Mutational analysis of an antibody Fv modelled against a Rhizobium DUF6894 domain-containing protein

Target, the DUF6894 domain-containing protein from Rhizobium: MPRFYFNVVSDTGTVVDPDGSELATIEDARREAVQDARALMSQAILSGKDISARKIYICDEQGSLLLIVPFADTIRSAD

Starting Fv: VH: EVQLVQSGAEVKKPGDSLKISCKGSGYTFTSHWIGWVRQKPGKGLEWMGIIYPKDSDTRYSPSSLGQVSISVDKSISTAYLQWSSLKASDTAMYYCARLPLRPFLRHAFWAFEYWGQGTLVTVSS VL: QSVLTQPPSVSAAPGQKVTISCSGSNSNIRQGAVSWYQQLPETAPKLLIYENDFRASGIPDRFSGSKSGTSATLGITGLQTGDEADYYCGTYDVNSKTYVFGTGTKVTVL

Predicted structure:
Amino acid sequence: MPRFYFNVVSDTGTVVDPDGSELATIEDARREAVQDARALMSQAILSGKDISARKIYICDEQGSLLLIVPFADTIRSAD
Amino acid sequence: EVQLVQSGAEVKKPGDSLKISCKGSGYTFTSHWIGWVRQKPGKGLEWMGIIYPKDSDTRYSPSSLGQVSISVDKSISTAYLQWSSLKASDTAMYYCARLPLRPFLRHAFWAFEYWGQGTLVTVSS
Amino acid sequence: QSVLTQPPSVSAAPGQKVTISCSGSNSNIRQGAVSWYQQLPETAPKLLIYENDFRASGIPDRFSGSKSGTSATLGITGLQTGDEADYYCGTYDVNSKTYVFGTGTKVTVL
């Protein structure tokens, strides 16, 4: 199975996914990134912090960028 | 309130086996990694390993691999650290601690969020 | 191999500010999230700062964290006698695949 790396990118730098995850498809990786972004935002909100400007860069084993998942795109305004 | 309650102090001899415990409460036990950290007398903190209770995914530091066993019983929200044969150099304070939700560790967001009170293990002849 | 180096001790009078440095490398502090821990005498460590600069629940504003390059810094303002403790930085090292604690800094209140 392909291995995907999920790096968190912000204005102050990048936090690198050290191990990656074996997932069948890029669409599976996108779904994982959406769930990760929501989990990270949920905890940040409880601490009074807005991190919705962050993005997950999904990369392959060679470091090539495959997909960008902005945190803000993973949630929908309710009103 | 999140609590990690560890088993009591142990006085052992070299060659003894030992299993110490850490019971978590006040949160969903299977949703967070649990780690073990040791502190030898007069020394700093040293990471030993982590386990994810939901599926028992276990990772060890190089110094702990093959020396101790980390396990869980998720039915009673308890993690364990176990030796088959203690050495005098195993004398230390042992802490369990809760790490963040699984997605946080994928992104290297390690933090030991809540700590048990510690279990002092003394190994002497 | 990976070592997070901290000064062995720092001291200041009550009300003053102290800073504690944590020097690492490209494989740990530069690429990762830094945490800080307080260990009061004869107690378990306590999380102060996570993800470089987020305060843990219940930690007062006088504790602050920052990171630049391969170094991180813990700041303590309004120093109190109750802050006398050992302080550790920590982060994951991507090369060794190991969580590393710093060498520790003893804060003494004069």

The site on the target spans helical residues (E32, D36, A39, L40, Q43, S47), strand residues (F6, V8, T14, V15, I56) and loop residues (V16 to D19, S21, K49, I51, R54), mixing nonpolar surface with polar and charged groups. Antibody residues carry the label VH or VL, and unlabelled residues belong to the target. Numbering is sequential along each chain and follows no antibody scheme.

Every structure and binding outcome described here is a computational prediction, not a measurement. Each round mutates the template, meaning the best design so far, and is judged against it.

Round 1 makes VH F104->Q in CDR-H3 of the starting Fv, and predicted binding is essentially unchanged. The phenylalanine lies against helical A39, L40 and Q43. Glutamine keeps only the L40 contact, while VH L101 comes to rest on Q43. An aromatic ring therefore appears unnecessary here. The starting Fv remains the template.

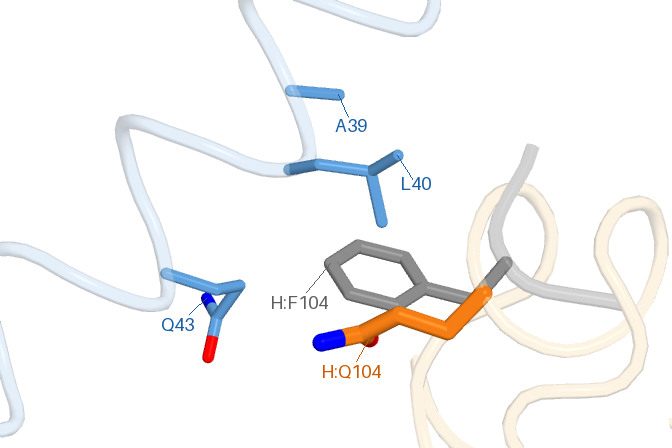
VH F104->Q beside A39, L40 and Q43, with the old side chain in gray, the new one in orange and target residues in blue. In every panel, a dashed line is a polar contact in that particular model; only those that persist from model to model count as bonds in the text.

Round 2 combines VH P103->Y and VH F109->E, both in CDR-H3, and is expected to reduce affinity. In the template, the proline sits against D36 and A39, and the phenylalanine covers V8, V15 and L40. The mutant cannot be placed reliably on the target. Burying a carboxylate in that nonpolar patch would plausibly be costly, but losing the proline could also disturb the loop. Neither mutation is kept.

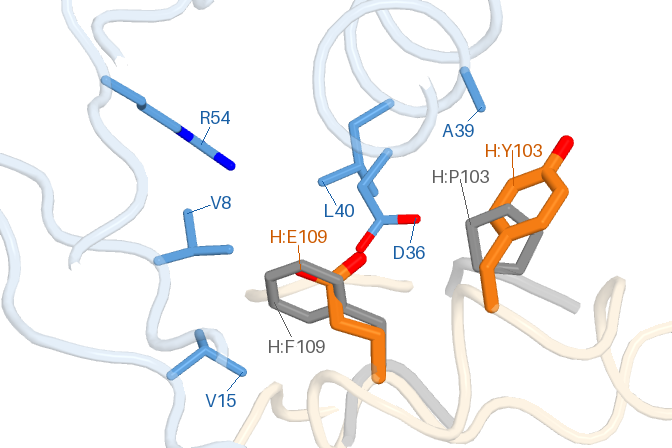
VH F109->E and VH P103->Y, with V8, V15, D36, A39, L40 and R54.

In round 3, VH A108->G in CDR-H3 is predicted to boost binding greatly. Alanine rests on P18, whereas glycine only grazes V15, V16 and P18. Elsewhere, VL A33 gains contact with V15 and VH F104 leaves A39. Removing the methyl group may let the Fv settle closer to the target strand, or glycine may permit a more favorable loop conformation. This design becomes the template.

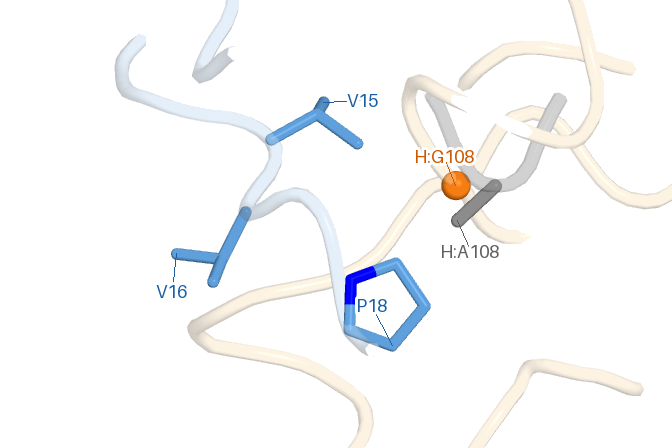
VH A108->G next to V15, V16 and P18.

Round 4 pairs VH F104->S with VL Y92->R in CDR-L3, and the modelled interface improves. Serine largely gives up the ring's packing against L40 and Q43. At VL 92, a tyrosine lying on P18 becomes an arginine that forms a salt bridge with D19. VL V94 gains contact with V16 and VL K97 with P18, while VH R106 loses its packing against D36. The new charge pair is a likely contributor, though this round does not separate the mutations. Both are carried forward.

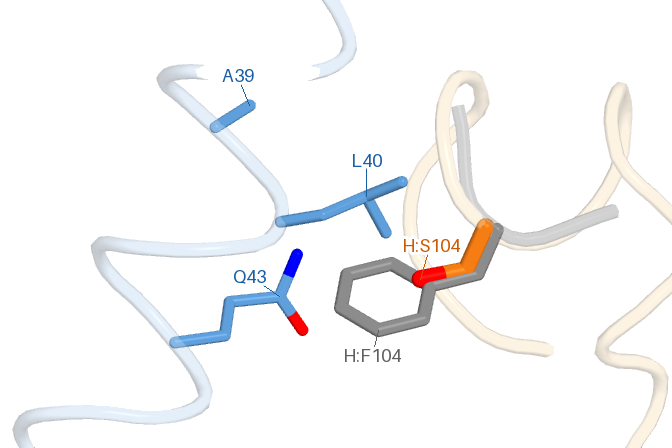
VH F104->S facing A39, L40 and Q43.

Round 5 introduces VH H107->G in CDR-H3, with little effect on predicted affinity. The histidine nestles among F6, V8, D36 and I56, hydrogen bonding to D36 and the F6 backbone. Glycine instead makes a backbone hydrogen bond to D17. VH R102 newly engages Q35, A39 and Q43, while VH P103 leaves D36 and A39 and the salt bridge from VL E51 to R54 breaks. The new contacts may offset the losses. The template keeps its histidine.

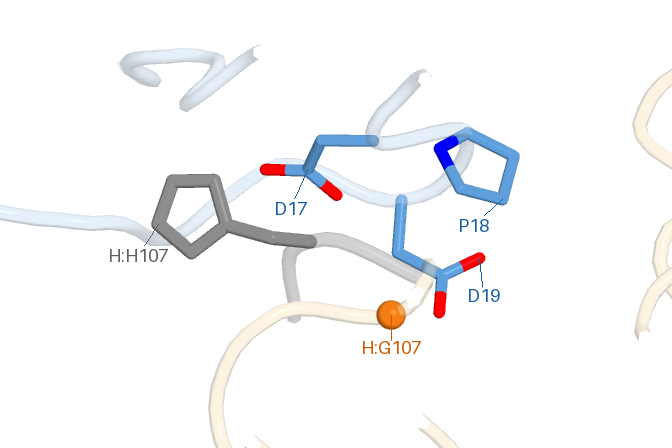
VH H107->G near D17, P18 and D19, with the old binder superimposed on the new pose.

With VL G32->S in CDR-L1, round 6 leaves predicted binding about where it was. Glycine and serine alike only brush T14 and V15, so the added hydroxyl finds no evident partner. VH P103 gains packing against L40 and VH R106 against D36, but VH F109 loses L40. The mutation is not adopted.

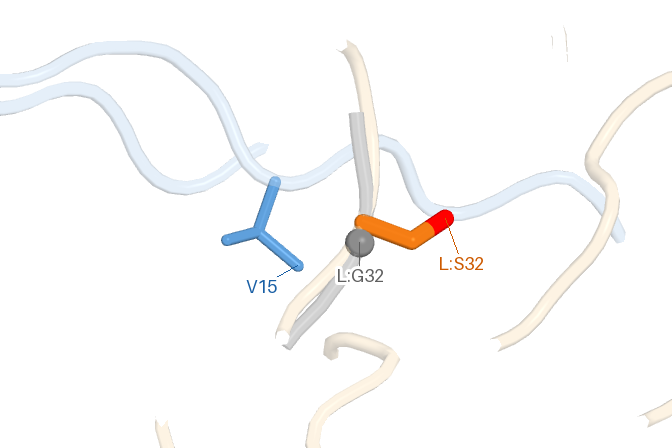
VL G32->S alongside V15.

Round 7 tests VH R59->V in CDR-H2, and expected affinity holds steady. The arginine lies against D19 and forms a salt bridge with it, whereas valine makes no lasting contact with the target. The bridge may be dispensable because VL R92 already pairs with the same aspartate. The template is unchanged.

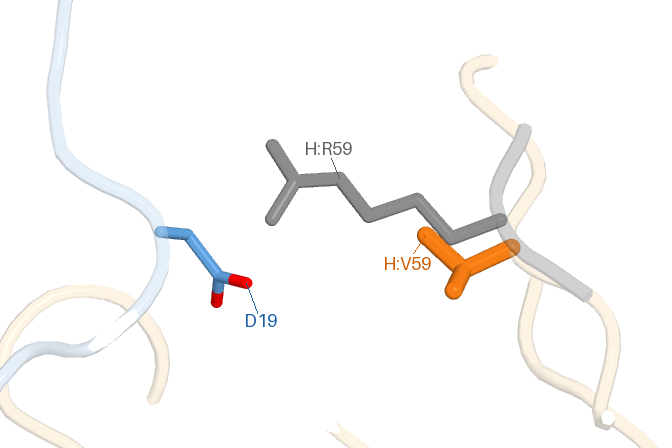
VH R59->V and target residue D19.

Round 8 brings together VH A111->Y in CDR-H3 and the CDR-L1 mutations VL R30->K and VL Q31->L, a set predicted to stabilize the complex. VH 111 has no persistent target contact before or after, and VL 30 stays at the fringe of T14. Leucine at VL 31 packs against V16 and keeps the backbone-to-backbone hydrogen bond, just as glutamine does. VH F109 loses contact with L40. Leucine may suit the nonpolar valine better, but the contacts do not explain the gain. All three mutations enter the template.

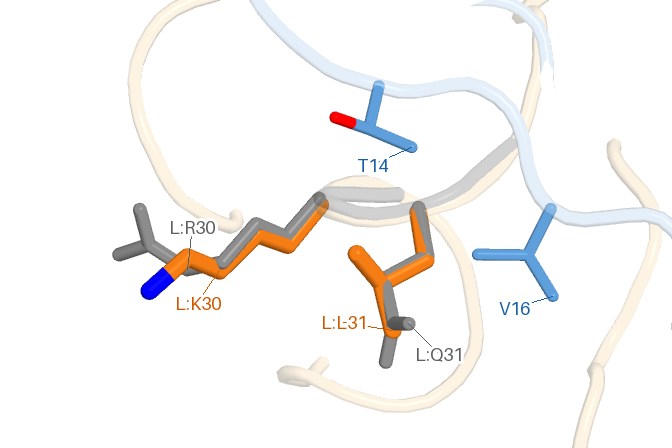
VL Q31->L and VL R30->K, with T14 and V16.

In round 9, the CDR-H3 mutations VH L101->Q and VH S104->F make no appreciable difference to predicted binding. Glutamine loses the leucine's marginal contact with Q43. The restored phenylalanine again covers L40 and Q43, and VH F109 regains L40. In line with round 1, more nonpolar packing on this part of the helix brings no clear benefit, although the two mutations could offset each other. Neither is retained.

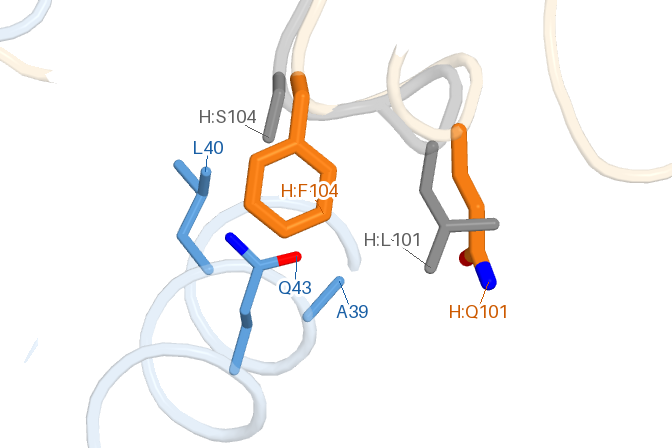
VH S104->F and VH L101->Q beside A39, L40 and Q43.

Round 10 combines VH R106->Y in CDR-H3 with VL R92->H, and predicted binding is much weaker. In the template, VH R106 forms salt bridges with E32 and D36, hydrogen bonds to S21 and packs against F6 and E32, while VL R92 pairs with D19. No dependable pose emerges for the mutant. Tyrosine is neutral and histidine mostly so, which suggests that both acidic regions lose a charged partner. The template stands.

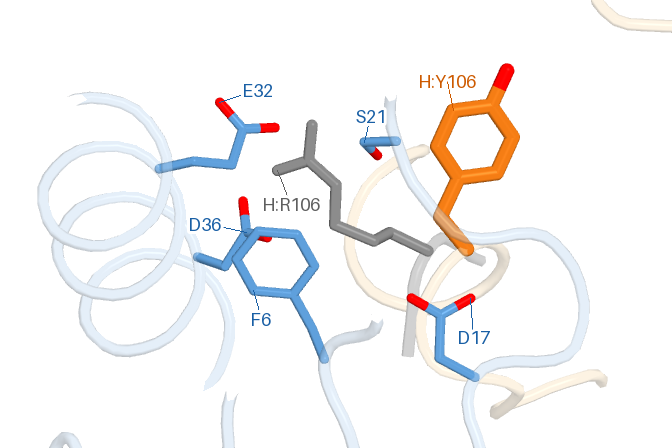
VH R106->Y among F6, D17, S21, E32 and D36.

Round 11, with VH S104->N and the CDR-L3 mutation VL N95->S, is expected to enhance affinity. Where serine at VH 104 scarcely reaches the helix, asparagine rests on L40 and hydrogen bonds to Q43. VL 95 has no consistent contact with the target in either form. The short amide is thus the more visible explanation, although an indirect effect of VL S95 cannot be excluded. Both mutations pass into the template.

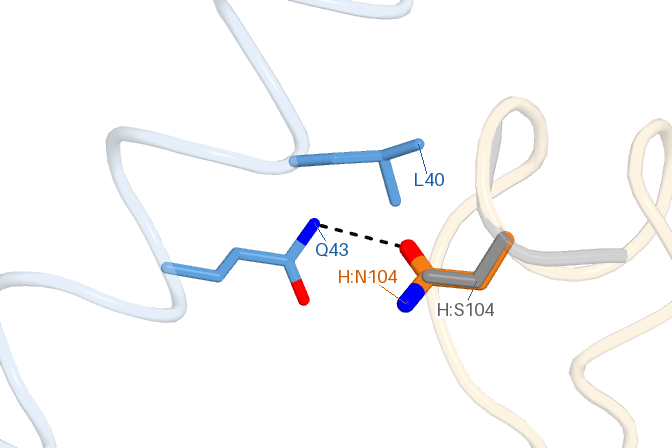
VH S104->N with L40 and Q43.

Round 12 makes VL L31->Y, and the modelled interface neither improves nor deteriorates. Tyrosine preserves both the packing against V16 and the main-chain hydrogen bond to it. Because that bond uses no side-chain atoms, it is reasonable that quite different residues can supply it. Leucine stays in the template.

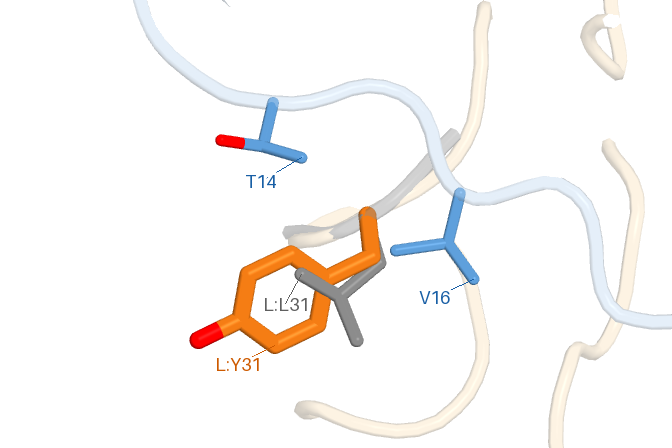
VL L31->Y next to T14 and V16.

Round 13 introduces VH F109->Y, VL G32->A and, in CDR-L2, VL F54->K, which together are predicted to destabilize the complex markedly. The tyrosine still covers V8 and V15 and adds a hydrogen bond to R54. Alanine, like glycine, only skims T14 and V15. The lysine keeps the phenylalanine's contact with K49 but brings a positive charge close to target R54. Repulsion is a plausible cause, though the cost of burying the tyrosine hydroxyl or losing glycine's flexibility may contribute. The set is discarded.

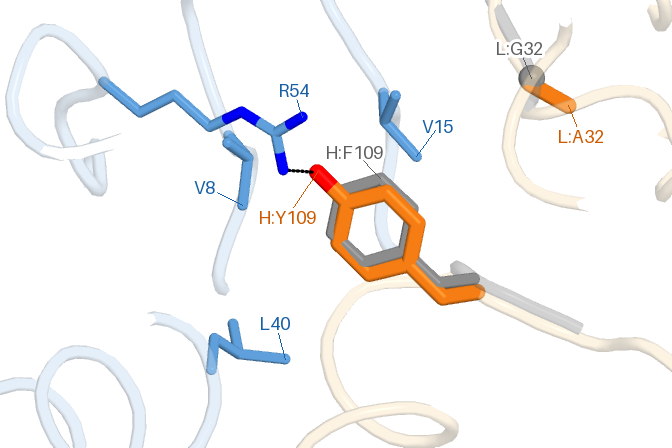
VH F109->Y and VL G32->A, with V8, V15, L40 and R54.

In round 14, VH L101->I accompanies VL R92->E, and the modelled interface deteriorates sharply. The template's leucine only just reaches Q43, whereas its arginine lies on P18 and pairs with D19. The mutant's pose is too uncertain to assign contacts. Placing a carboxylate near D19 seems more likely to be responsible than the conservative change at VH 101, but neither is tested alone. Both are dropped.

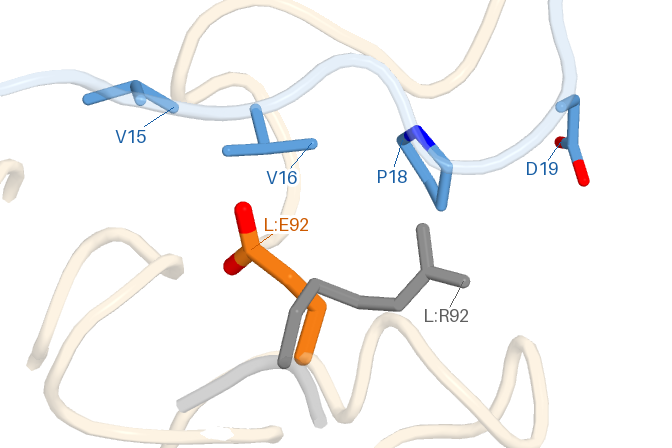
VL R92->E near V15, V16, P18 and D19.

Round 15 tests VH R106->Y alone, and it is predicted to diminish binding severely. The arginine's interactions with F6, S21, E32 and D36 disappear, and the tyrosine lies on L40 in a shifted pose. VH R102 now pairs with E32 and VH H107 hydrogen bonds to D17, but VH P103 leaves A39 and VH N104 loses L40 and Q43. The arginine appears to fix the position of CDR-H3 along the helix, and it remains in the template.

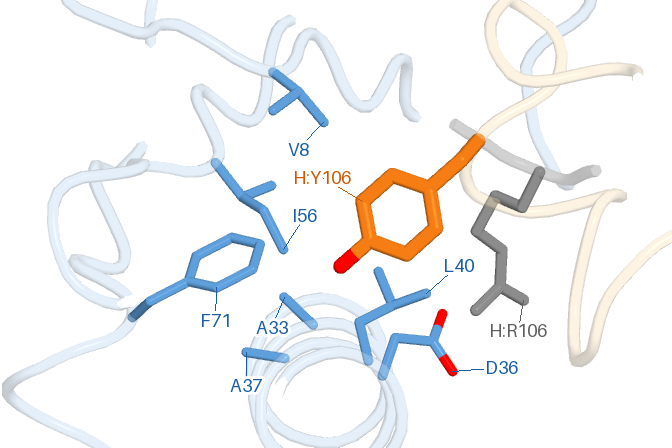
VH R106->Y with V8, A33, D36, A37, L40, I56 and F71 of the target.

Round 16 joins VH R59->D to VL A33->N in CDR-L1 and is expected to reduce affinity substantially. Aspartate forfeits the salt bridge to D19 and makes no stable contact, while asparagine, like alanine, sits at the edge of V15. The hydrogen bonds from VH N104 to Q43 and VH R106 to S21 are lost, and VH F109 replaces VH P103 against L40. Since valine at VH 59 is tolerated in round 7, losing the bridge is probably not the whole cause. A negative charge near D19, extra bulk at VL 33, or both may unsettle the interface. Neither mutation is kept.

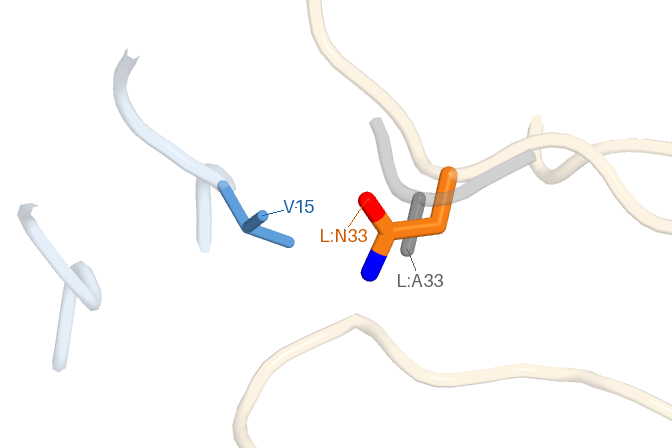
VL A33->N beside V15.

With VH R106->Q in round 17, predicted binding is far weaker. Glutamine hydrogen bonds to S21 and E32, but it cannot form the salt bridges to E32 and D36 and lacks the arginine's packing against F6 and E32. Taken with the tyrosine result, this implies that hydrogen bonding is insufficient and that the site favors arginine's charge and reach. The template is retained.

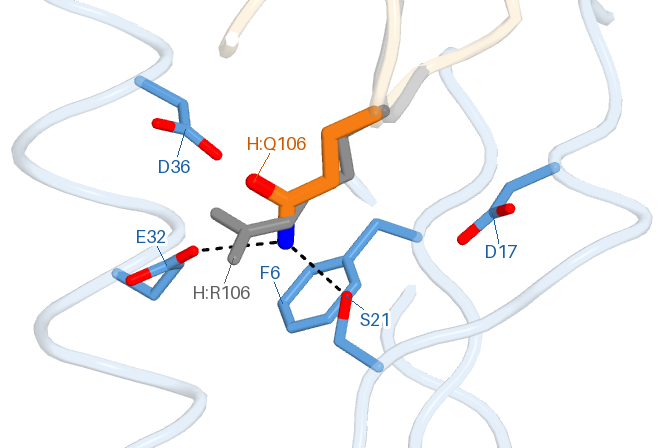
VH R106->Q among F6, D17, S21, E32 and D36.

Round 18 combines VH N104->S, VL L31->R and VL R92->Y, and is predicted to destabilize the complex strongly. Serine keeps the hydrogen bond to Q43 but loses L40, and arginine at VL 31 preserves the interactions with V16. Tyrosine rests on P18 without pairing with D19. VL K97 takes up that salt bridge and leaves P18, VL V94 loses V16, VH P103 loses A39, and VL N52 gains packing and a hydrogen bond with T12. The result fits a preference for VL R92 and VH N104, without assigning the loss to any one mutation. None is adopted.

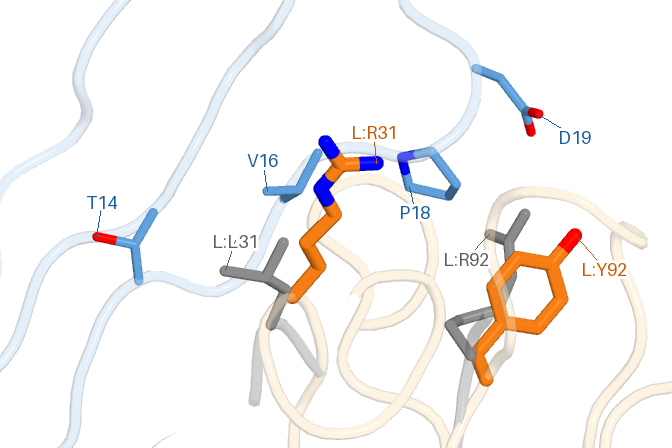
VL L31->R and VL R92->Y, with T14, V16, P18 and D19.

The best design overall is the template from round 11. Relative to the starting Fv, it carries VH F104->N, VH A108->G, VH A111->Y, VL R30->K, VL Q31->L, VL Y92->R and VL N95->S. Its predicted binding is much stronger, and its interface is modelled with confidence.

Final Fv: VH: EVQLVQSGAEVKKPGDSLKISCKGSGYTFTSHWIGWVRQKPGKGLEWMGIIYPKDSDTRYSPSSLGQVSISVDKSISTAYLQWSSLKASDTAMYYCARLPLRPNLRHGFWYFEYWGQGTLVTVSS VL: QSVLTQPPSVSAAPGQKVTISCSGSNSNIKLGAVSWYQQLPETAPKLLIYENDFRASGIPDRFSGSKSGTSATLGITGLQTGDEADYYCGTRDVSSKTYVFGTGTKVTVL

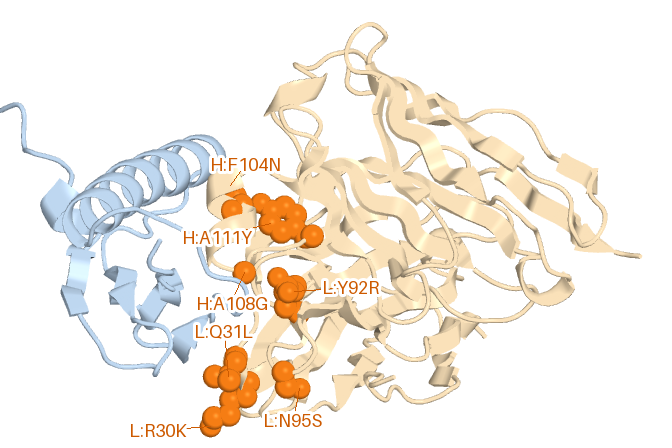
The whole final complex, with the target in pale blue, the Fv in pale orange and side chains that differ from the start as orange spheres.

For this target, the predictions favor positive charge facing the acidic residues. The clearest preference is for arginine at VH 106, which spans E32 and D36 and also reaches S21 and F6. Arginine at VL 92 is favored against P18 and D19, although that evidence comes entirely from combined mutations. With it present, VH 59 tolerates a neutral residue.

Around these charges, the predictions favor glycine at VH 108, the only mutation to improve the modelled interface on its own. The best design also places nonpolar VH F109 over V8 and V15 and asparagine at VH 104 against L40 and Q43, where an aromatic ring appears unnecessary. VL 31 holds V16 through a backbone hydrogen bond and accepts leucine or tyrosine, and VH H107 is replaceable despite its extensive contacts. The predictions argue against tyrosine or glutamine at VH 106. Less directly, they also disfavor acidic residues at VH 59 or VL 92 near D19, a carboxylate at VH 109, and a positive charge at VL 54 beside target R54.